Client: The target is the allosteric (dimerisation) domain-containing protein of 2-isopropylmalate synthase LeuA, from Mycobacteriaceae.

Target sequence: MPYLASTTPPPSTLVDAALPRGLRDRTAGMSWEAVLAAHGPTVGPLRLSGWKSSEPRHQGRRPWLGHRKFQATLAIGDLICNASVAAGGPVAALTEMLYEHGFPVEMLEFHQRDAGTQTVTFVHGSNGLRDEWAVGWDSDATQSALRAVVACANRVCA

Starting minibinder: MVKVVEVVRHRKSGYYLIVIADDDNSPYDYYALASSPDKIKFLENLTEEVKELAKEVFKELLK

Modelled complex:
Amino acid sequence: MPYLASTTPPPSTLVDAALPRGLRDRTAGMSWEAVLAAHGPTVGPLRLSGWKSSEPRHQGRRPWLGHRKFQATLAIGDLICNASVAAGGPVAALTEMLYEHGFPVEMLEFHQRDAGTQTVTFVHGSNGLRDEWAVGWDSDATQSALRAVVACANRVCA
Amino acid sequence: MVKVVEVVRHRKSGYYLIVIADDDNSPYDYYALASSPDKIKFLENLTEEVKELAKEVFKELLK
């Protein structure tokens, strides 16, 4: 089944006031359904099928400087790749994995919003030649962020 | 209240994405994109607390 068929998108009433300015400017006059079609998850060469993280070995006073181990299974077209990195958090980890696998996208803006039982993530990413906004959602904030980053990478590198 | 969730250093540009959460005052998370404490670009209605937190992050990163 396609990735999108199993996920209910968040209702527009929960996110309208929170749309980032750059995305709101680009989507003026569009219905929420049209926004999701243009910026939501899409079928592309990059897919994230597995994700695992460990607790940091040392919690330190600055956990965002810590080195957590992250592991992912990436599908790139027909190829399955396993990736492992140490990073301070999941967005940093995924961004590094994507850079190493031919998707050098940098997140210029990152926004998360509560949308009832869902967390919605908006990202603005660039590869130096193109920039795109993307939207992801999930009940888990980390998965919401990862879905947004993957959607952004596919859109930027398409 | 306001905390740093994650810091992402972008390999190509050398810029940082700083993800900051405000769990007590807003359902929104924020970000800051910066290359130094005096070049931090903030979007939206960020409080002085958020701005000072971002500056402290850069002092730490640049040591």
């Amino acid at each position: 089944m396609p990735y999108l068929a199993s996920t209910t998108p968040p209702p527009s009433t929960l996110v309208d006031a929170a749309l980032p300015r750059g995305l709101r400017d680009r989507t003026a006059g569009m219905s929420w359904e049209a926004v999701l079609a243009a910026h939501g998850p899409t079928v592309g060469p990059l897919r994230l099928s597995g994700w695992k993280s460990s607790e940091p070995r040392h919690q330190g006073r600055r956990p965002w400087l810590g080195h957590r181990k992250f592991q992912a299974t990436l599908a790139i077209g027909d190829l399955i790749c396993n990736a492992s990195v140490a990073a301070g958090g999941p967005v940093a980890a995924l961004t590094e994995m994507l850079y190493e696998h031919g998707f050098p996208v940098e997140m210029l803006e990152f926004h998360q919003r509560d949308a009832g039982t869902q967390t919605v993530t908006f990202v603005h990413g660039s590869n130096g030649l193109r920039d795109e906004w993307a939207v992801g959602w999930d009940s888990d904030a980390t998965q919401s962020a990862l879905r947004a980053v993957v959607a952004c990478a596919n859109r930027v590198c398409a | 209240m306001v905390k740093v969730v994650e810091v992402v250093r972008h390999r190509k540009s050398g810029y940082y994405l700083i993800v900051i959460a405000d769990d007590d005052n807003s359902p929104y998370d924020y970000y800051a994109l910066a290359s130094s404490p005096d070049k931090i670009k903030f979007l939206e209605n960020l409080t002085e607390e958020v701005k000072e937190l971002a500056k402290e992050v850069f002092k730490e990163l640049l040591k």

Consultant: Every structure and effect on binding here is a presumably reasonable computed guess, not a measurement.

Client: What about swapping the binder's valine 7 to alanine and tyrosine 31 to arginine?

Consultant: This step is strongly disfavored by the calculation. Arg31, on the third strand, gains a salt bridge to target Glu109, but first-strand Ala7 loses valine's packing against target Trp64.

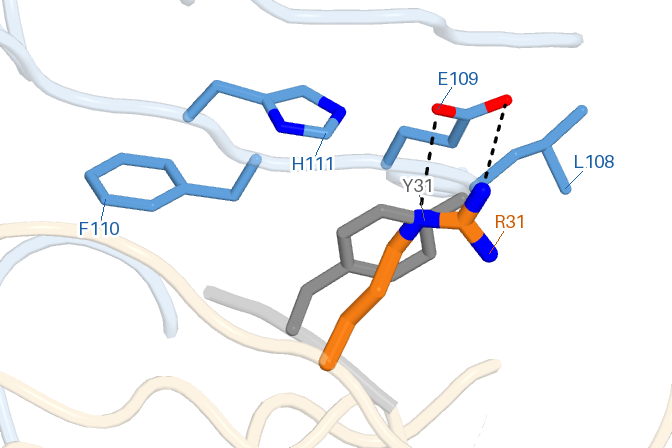
Tyrosine 31 to arginine near target Glu109 and Phe110, with the old side chain gray, the new orange and target residues blue. Only one of the repeated predictions is pictured each time, with dashes for its possible hydrogen bonds; some don't hold up in repeat predictions, and the text doesn't count them.

Client: Histidine 10 to phenylalanine, arginine 11 to leucine, lysine 12 to tyrosine and aspartate 29 to glutamate?

Consultant: The calculation strongly disfavors them, and cannot place the binder reliably. His10 hydrogen-bonded to the target's Met107 backbone, and Arg11 paired with its Glu96 and Glu100. Greasy replacements can do neither, a plausible cause.

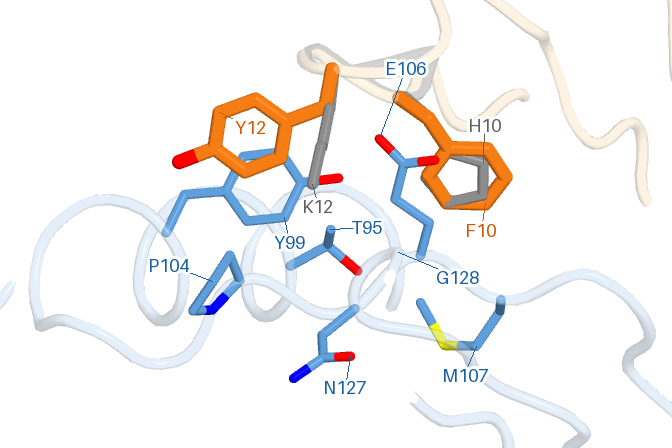
Lysine 12 to tyrosine and histidine 10 to phenylalanine near target Glu106, Met107 and Asn127.

Client: Glutamate 6 to glutamine, aspartate 29 to glutamate, glutamate 44 to arginine and glutamate 60 to aspartate?

Consultant: Strongly disfavored too, with no trustworthy placement. Glu6 accepted hydrogen bonds from the target backbone at Val91 and Ala92, while Glu44 and Glu60 paired with target Arg113 and Arg62. The charge reversal at 44 could hurt, but nothing isolates it.

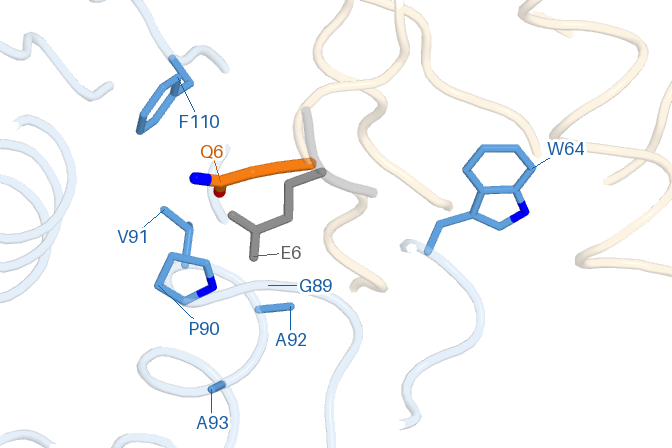
Glutamate 6 to glutamine near target Val91 and Ala92.

Client: Glutamate 6 to glutamine, histidine 10 to methionine, arginine 11 to leucine and tyrosine 31 to alanine?

Consultant: Again heavily disfavored, and the binding position is uncertain. Three polar anchors change together, so blame cannot be assigned.

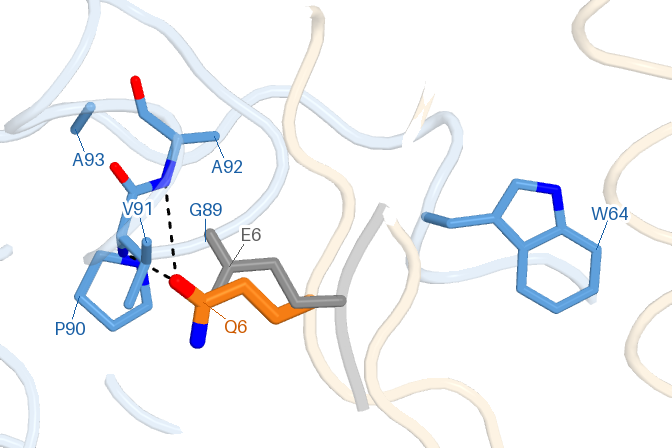
Glutamate 6 to glutamine beside target Gly89 through Ala93.

Client: Glutamate 6 to aspartate and histidine 10 to asparagine?

Consultant: The calculation favors this pair, which enters the working design. Asp6 keeps the backbone bonds to target Val91 and Ala92 and adds one to Gly89. A short carboxylate probably suits the exposed amide groups where that helix begins. Asn10 preserves the bond to target Met107, and binder Val8 now touches that residue too.

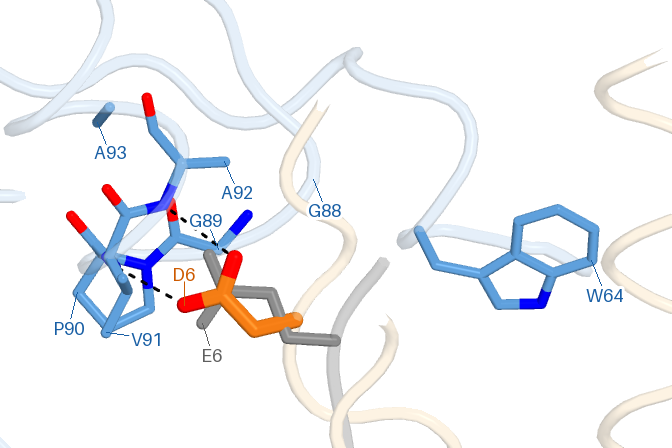
Glutamate 6 to aspartate near target Gly89, Val91 and Ala92.

Client: Valine 19 to isoleucine and leucine 43 to alanine?

Consultant: Both are carried forward, as the step is favored. On the second strand, Ile19 reaches target Val91 as well as Phe110, perhaps filling that hydrophobic patch better. Loop residue 43 lets go of target Glu109, which binder Tyr31 and Lys41 pick up.

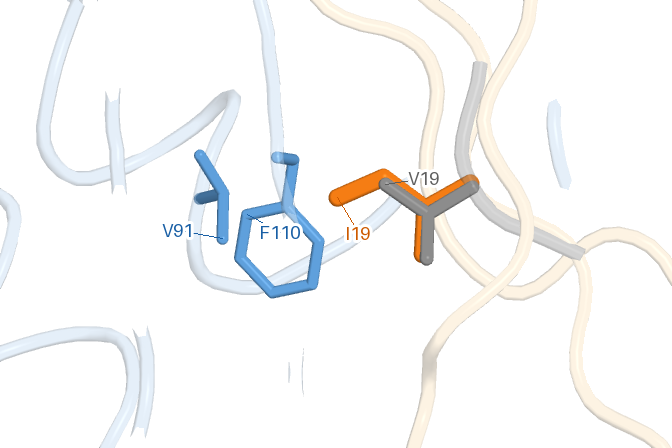
Valine 19 to isoleucine beside target Val91 and Phe110.

Client: Valine 8 to histidine and tyrosine 31 to methionine?

Consultant: These are sharply disfavored. His8, larger and more polar, trades target Val91 for Thr95. Met31 loses tyrosine's hydrogen bond to target Glu109 and only grazes Phe110.

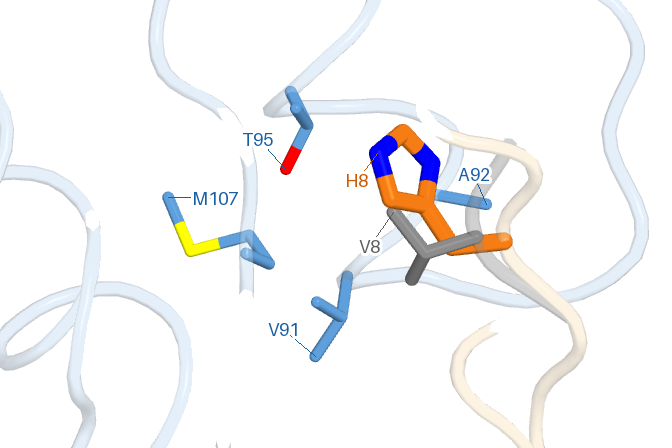
Valine 8 to histidine among target Val91, Ala92, Thr95 and Met107.

Client: Lysine 12 to arginine, aspartate 29 to lysine, tyrosine 30 to glycine and tyrosine 31 to serine?

Consultant: The calculation favors the set, and all four join the working design. Loop residue Arg12 keeps lysine's hydrogen bonds and now lies against target Asn127 and Gly128. Little Ser31 bonds to the target's Phe110 backbone, while Lys29 and Gly30 make no lasting contact. The credit belongs to the group.

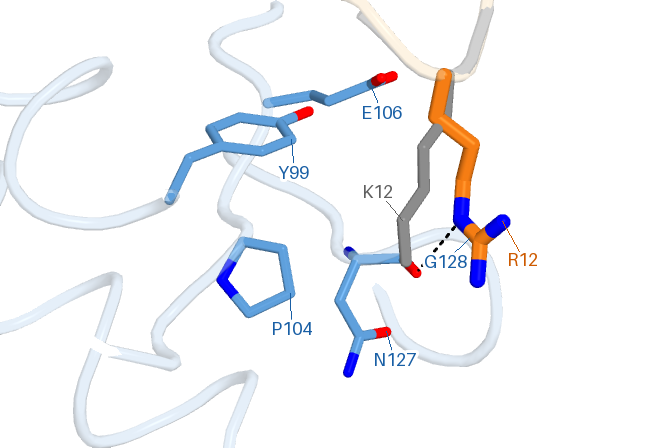
Lysine 12 to arginine near target Glu106, Asn127 and Gly128.

Client: Asparagine 10 to aspartate, leucine 17 to valine, alanine 43 to valine and glutamate 60 to aspartate?

Consultant: That combination is disfavored. Asp10 loses the bond to target Met107 and puts negative charge beside Glu106, probably causing repulsion. The shorter Val17 and Asp60 no longer reach target Met107 and Trp64, respectively.

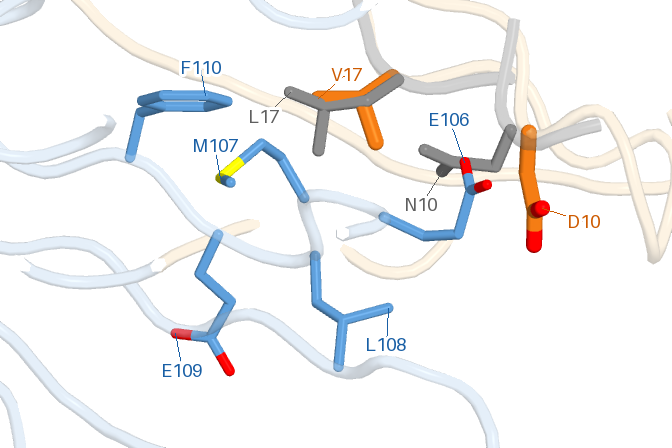
Leucine 17 to valine and asparagine 10 to aspartate along target Glu106 through Phe110.

Client: Valine 7 to tryptophan, aspartate 24 to threonine, tyrosine 28 to asparagine and glutamate 56 to glutamine?

Consultant: The calculation is about neutral, so the working design stays. Trp7 keeps target Trp64 and adds nearby contacts. Asn28 gives up tyrosine's packing around target Phe110 but bonds to the Asp114 backbone. Gains and losses may cancel.

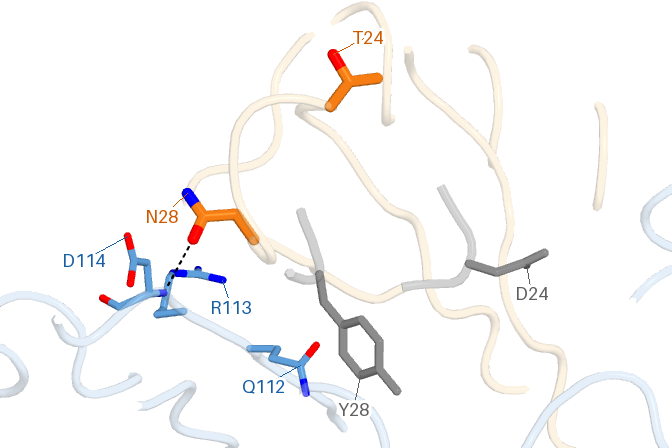
Tyrosine 28 to asparagine and aspartate 24 to threonine, with target Gln112 through Asp114 and the old binder overlaid on the new pose.

Client: Valine 5 to methionine, aspartate 6 to asparagine, tyrosine 28 to phenylalanine and glutamate 60 to glycine?

Consultant: They come out disfavored. Asn6 keeps the backbone bonds but lacks the charge. Phe28 loses target Val91 and Ala145, and Gly60, in the binder's helix, abandons target Arg62 and Trp64.

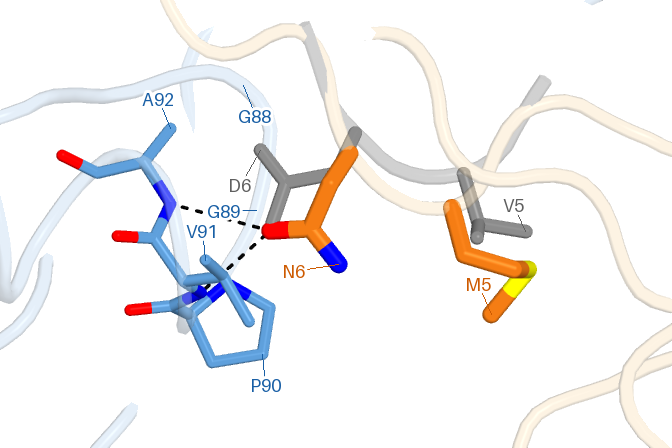
Aspartate 6 to asparagine and valine 5 to methionine near target Gly88 through Ala92.

Client: Alanine 32 to isoleucine and glutamate 52 to lysine?

Consultant: The calculation strongly disfavors this step. Neither position steadily touches the target before or after, so direct contacts don't explain it. Binder Val8 and Leu17 lose some packing, perhaps through a shift in the fold.

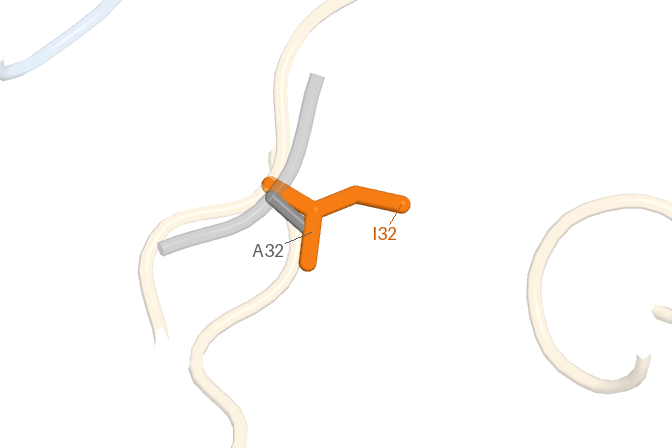
Alanine 32 to isoleucine, with no target residue close enough to draw.

Client: Aspartate 6 to tyrosine and arginine 12 to lysine?

Consultant: Strongly disfavored. Tyr6 loses the backbone bonds to target Val91 and Ala92, and Lys12 loses Asn127. Earlier working designs carried Lys12, so the bulky tyrosine is the likelier cause.

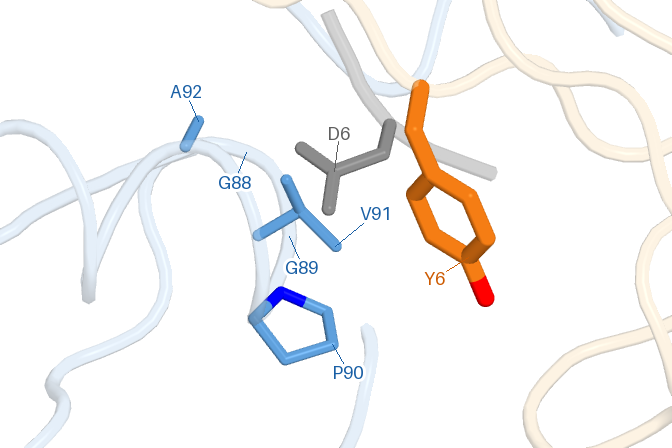
Aspartate 6 to tyrosine near target Gly89, Val91 and Ala92.

Client: Tyrosine 15 to lysine and aspartate 24 to leucine?

Consultant: These are neither favored nor disfavored, and are not kept. Position 15 stays off the interface. Loop residue 24 goes from brushing the target to resting on its Pro56 and Pro63, without net benefit.

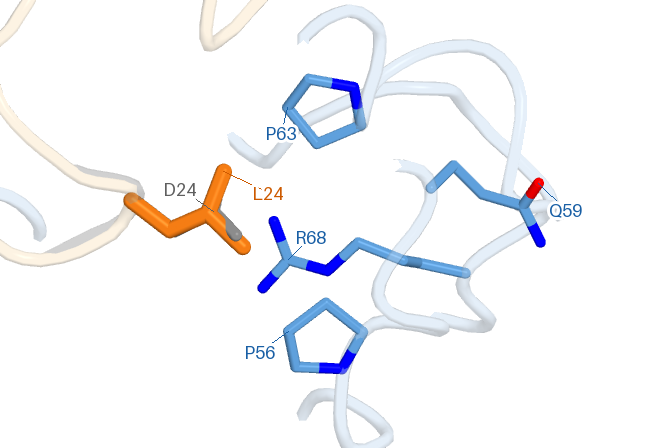
Aspartate 24 to leucine near target Pro56 and Pro63.

Client: Valine 7 to tyrosine and isoleucine 19 to tyrosine?

Consultant: The pair is disfavored by the calculation. Tyr7 leaves target Trp64 for hydrogen bonds with Leu65 and His67. Tyr19 keeps isoleucine's partners, but binder Val8 loses target Val91 and Met107, suggesting crowding.

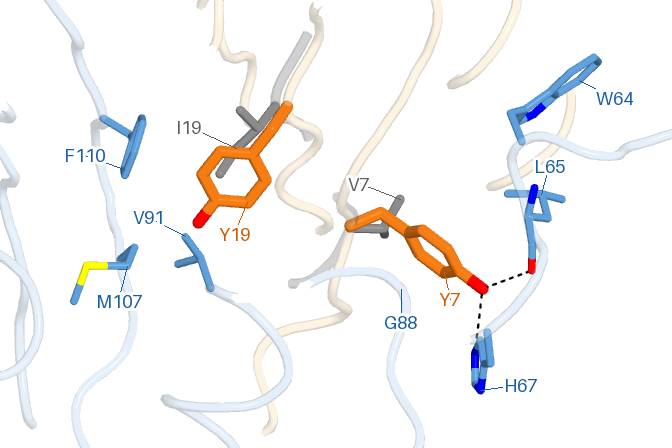
Valine 7 to tyrosine and isoleucine 19 to tyrosine near target Trp64, His67, Val91 and Phe110.

Client: Arginine 12 to alanine, leucine 17 to proline, proline 27 to leucine and leucine 33 to methionine?

Consultant: The calculation sees little difference, so nothing carries over. Ala12 loses target Asn127 but keeps its own backbone bond to Glu106, which suggests the long side chain is dispensable. Pro17 and Met33 still touch target Met107 and Leu108, respectively, while Leu27 leaves Ala141.

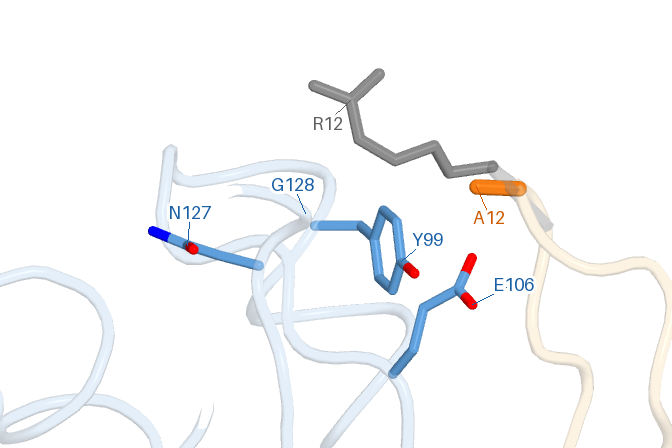
Arginine 12 to alanine near target Glu106 and Asn127.

Client: Valine 8 to serine and serine 26 to valine?

Consultant: This step is disfavored. Ser8 gains a bond to the target's Ala92 backbone but loses Val91 and Met107, probably a poor trade in a hydrophobic spot. Position 26 stays marginal.

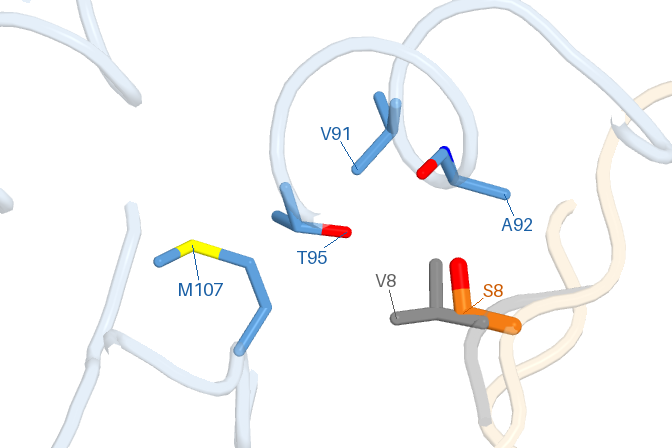
Valine 8 to serine near target Val91, Ala92 and Met107.

Client: Arginine 11 to tyrosine and alanine 43 to threonine?

Consultant: The calculation disfavors them. Thr43 settles against target His111, but loop residue 11 exchanges salt bridges with target Glu96 and Glu100 for a hydrogen bond to Glu96. That acidic patch seems to prefer a positive partner.

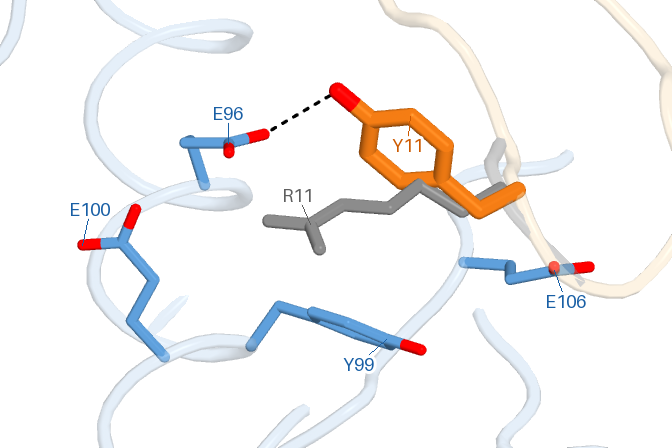
Arginine 11 to tyrosine near target Glu96, Tyr99 and Glu100.

Client: Which design is best overall?

Consultant: The working design from the step that introduced Arg12, Lys29, Gly30 and Ser31, which also carries Asp6, Asn10, Ile19 and Ala43. It is strongly favored over the start, with a confidently predicted interface.

Final sequence: MVKVVDVVRNRRSGYYLIIIADDDNSPYKGSALASSPDKIKFAENLTEEVKELAKEVFKELLK

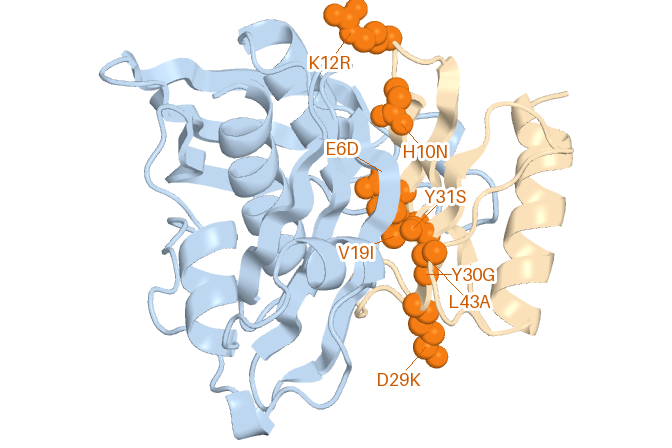
The final complex, with the target pale blue, the binder pale orange and side chains that differ from the start as orange spheres.

Client: What does this target want from a binder?

Consultant: Although the swaps came in groups, the predictions favor a short carboxylate at binder position 6 for the target's Val91 and Ala92 backbone, a neutral hydrogen-bonding group at 10 for its Met107 backbone, and arginine at 11 for its Glu96 and Glu100. They favor compact hydrophobic side chains at 8 and 19 against target Val91, Met107 and Phe110, with serine at 31 for the Phe110 backbone. Binder Val7 and Glu60 cover target Trp64, and Glu60 also pairs with Arg62. Binder positions 12, 24 and 28 look more forgiving.

The predictions argue against bulk at 6 or 19, polar side chains at 8, negative charge at 10 and losing the positive charge at 11.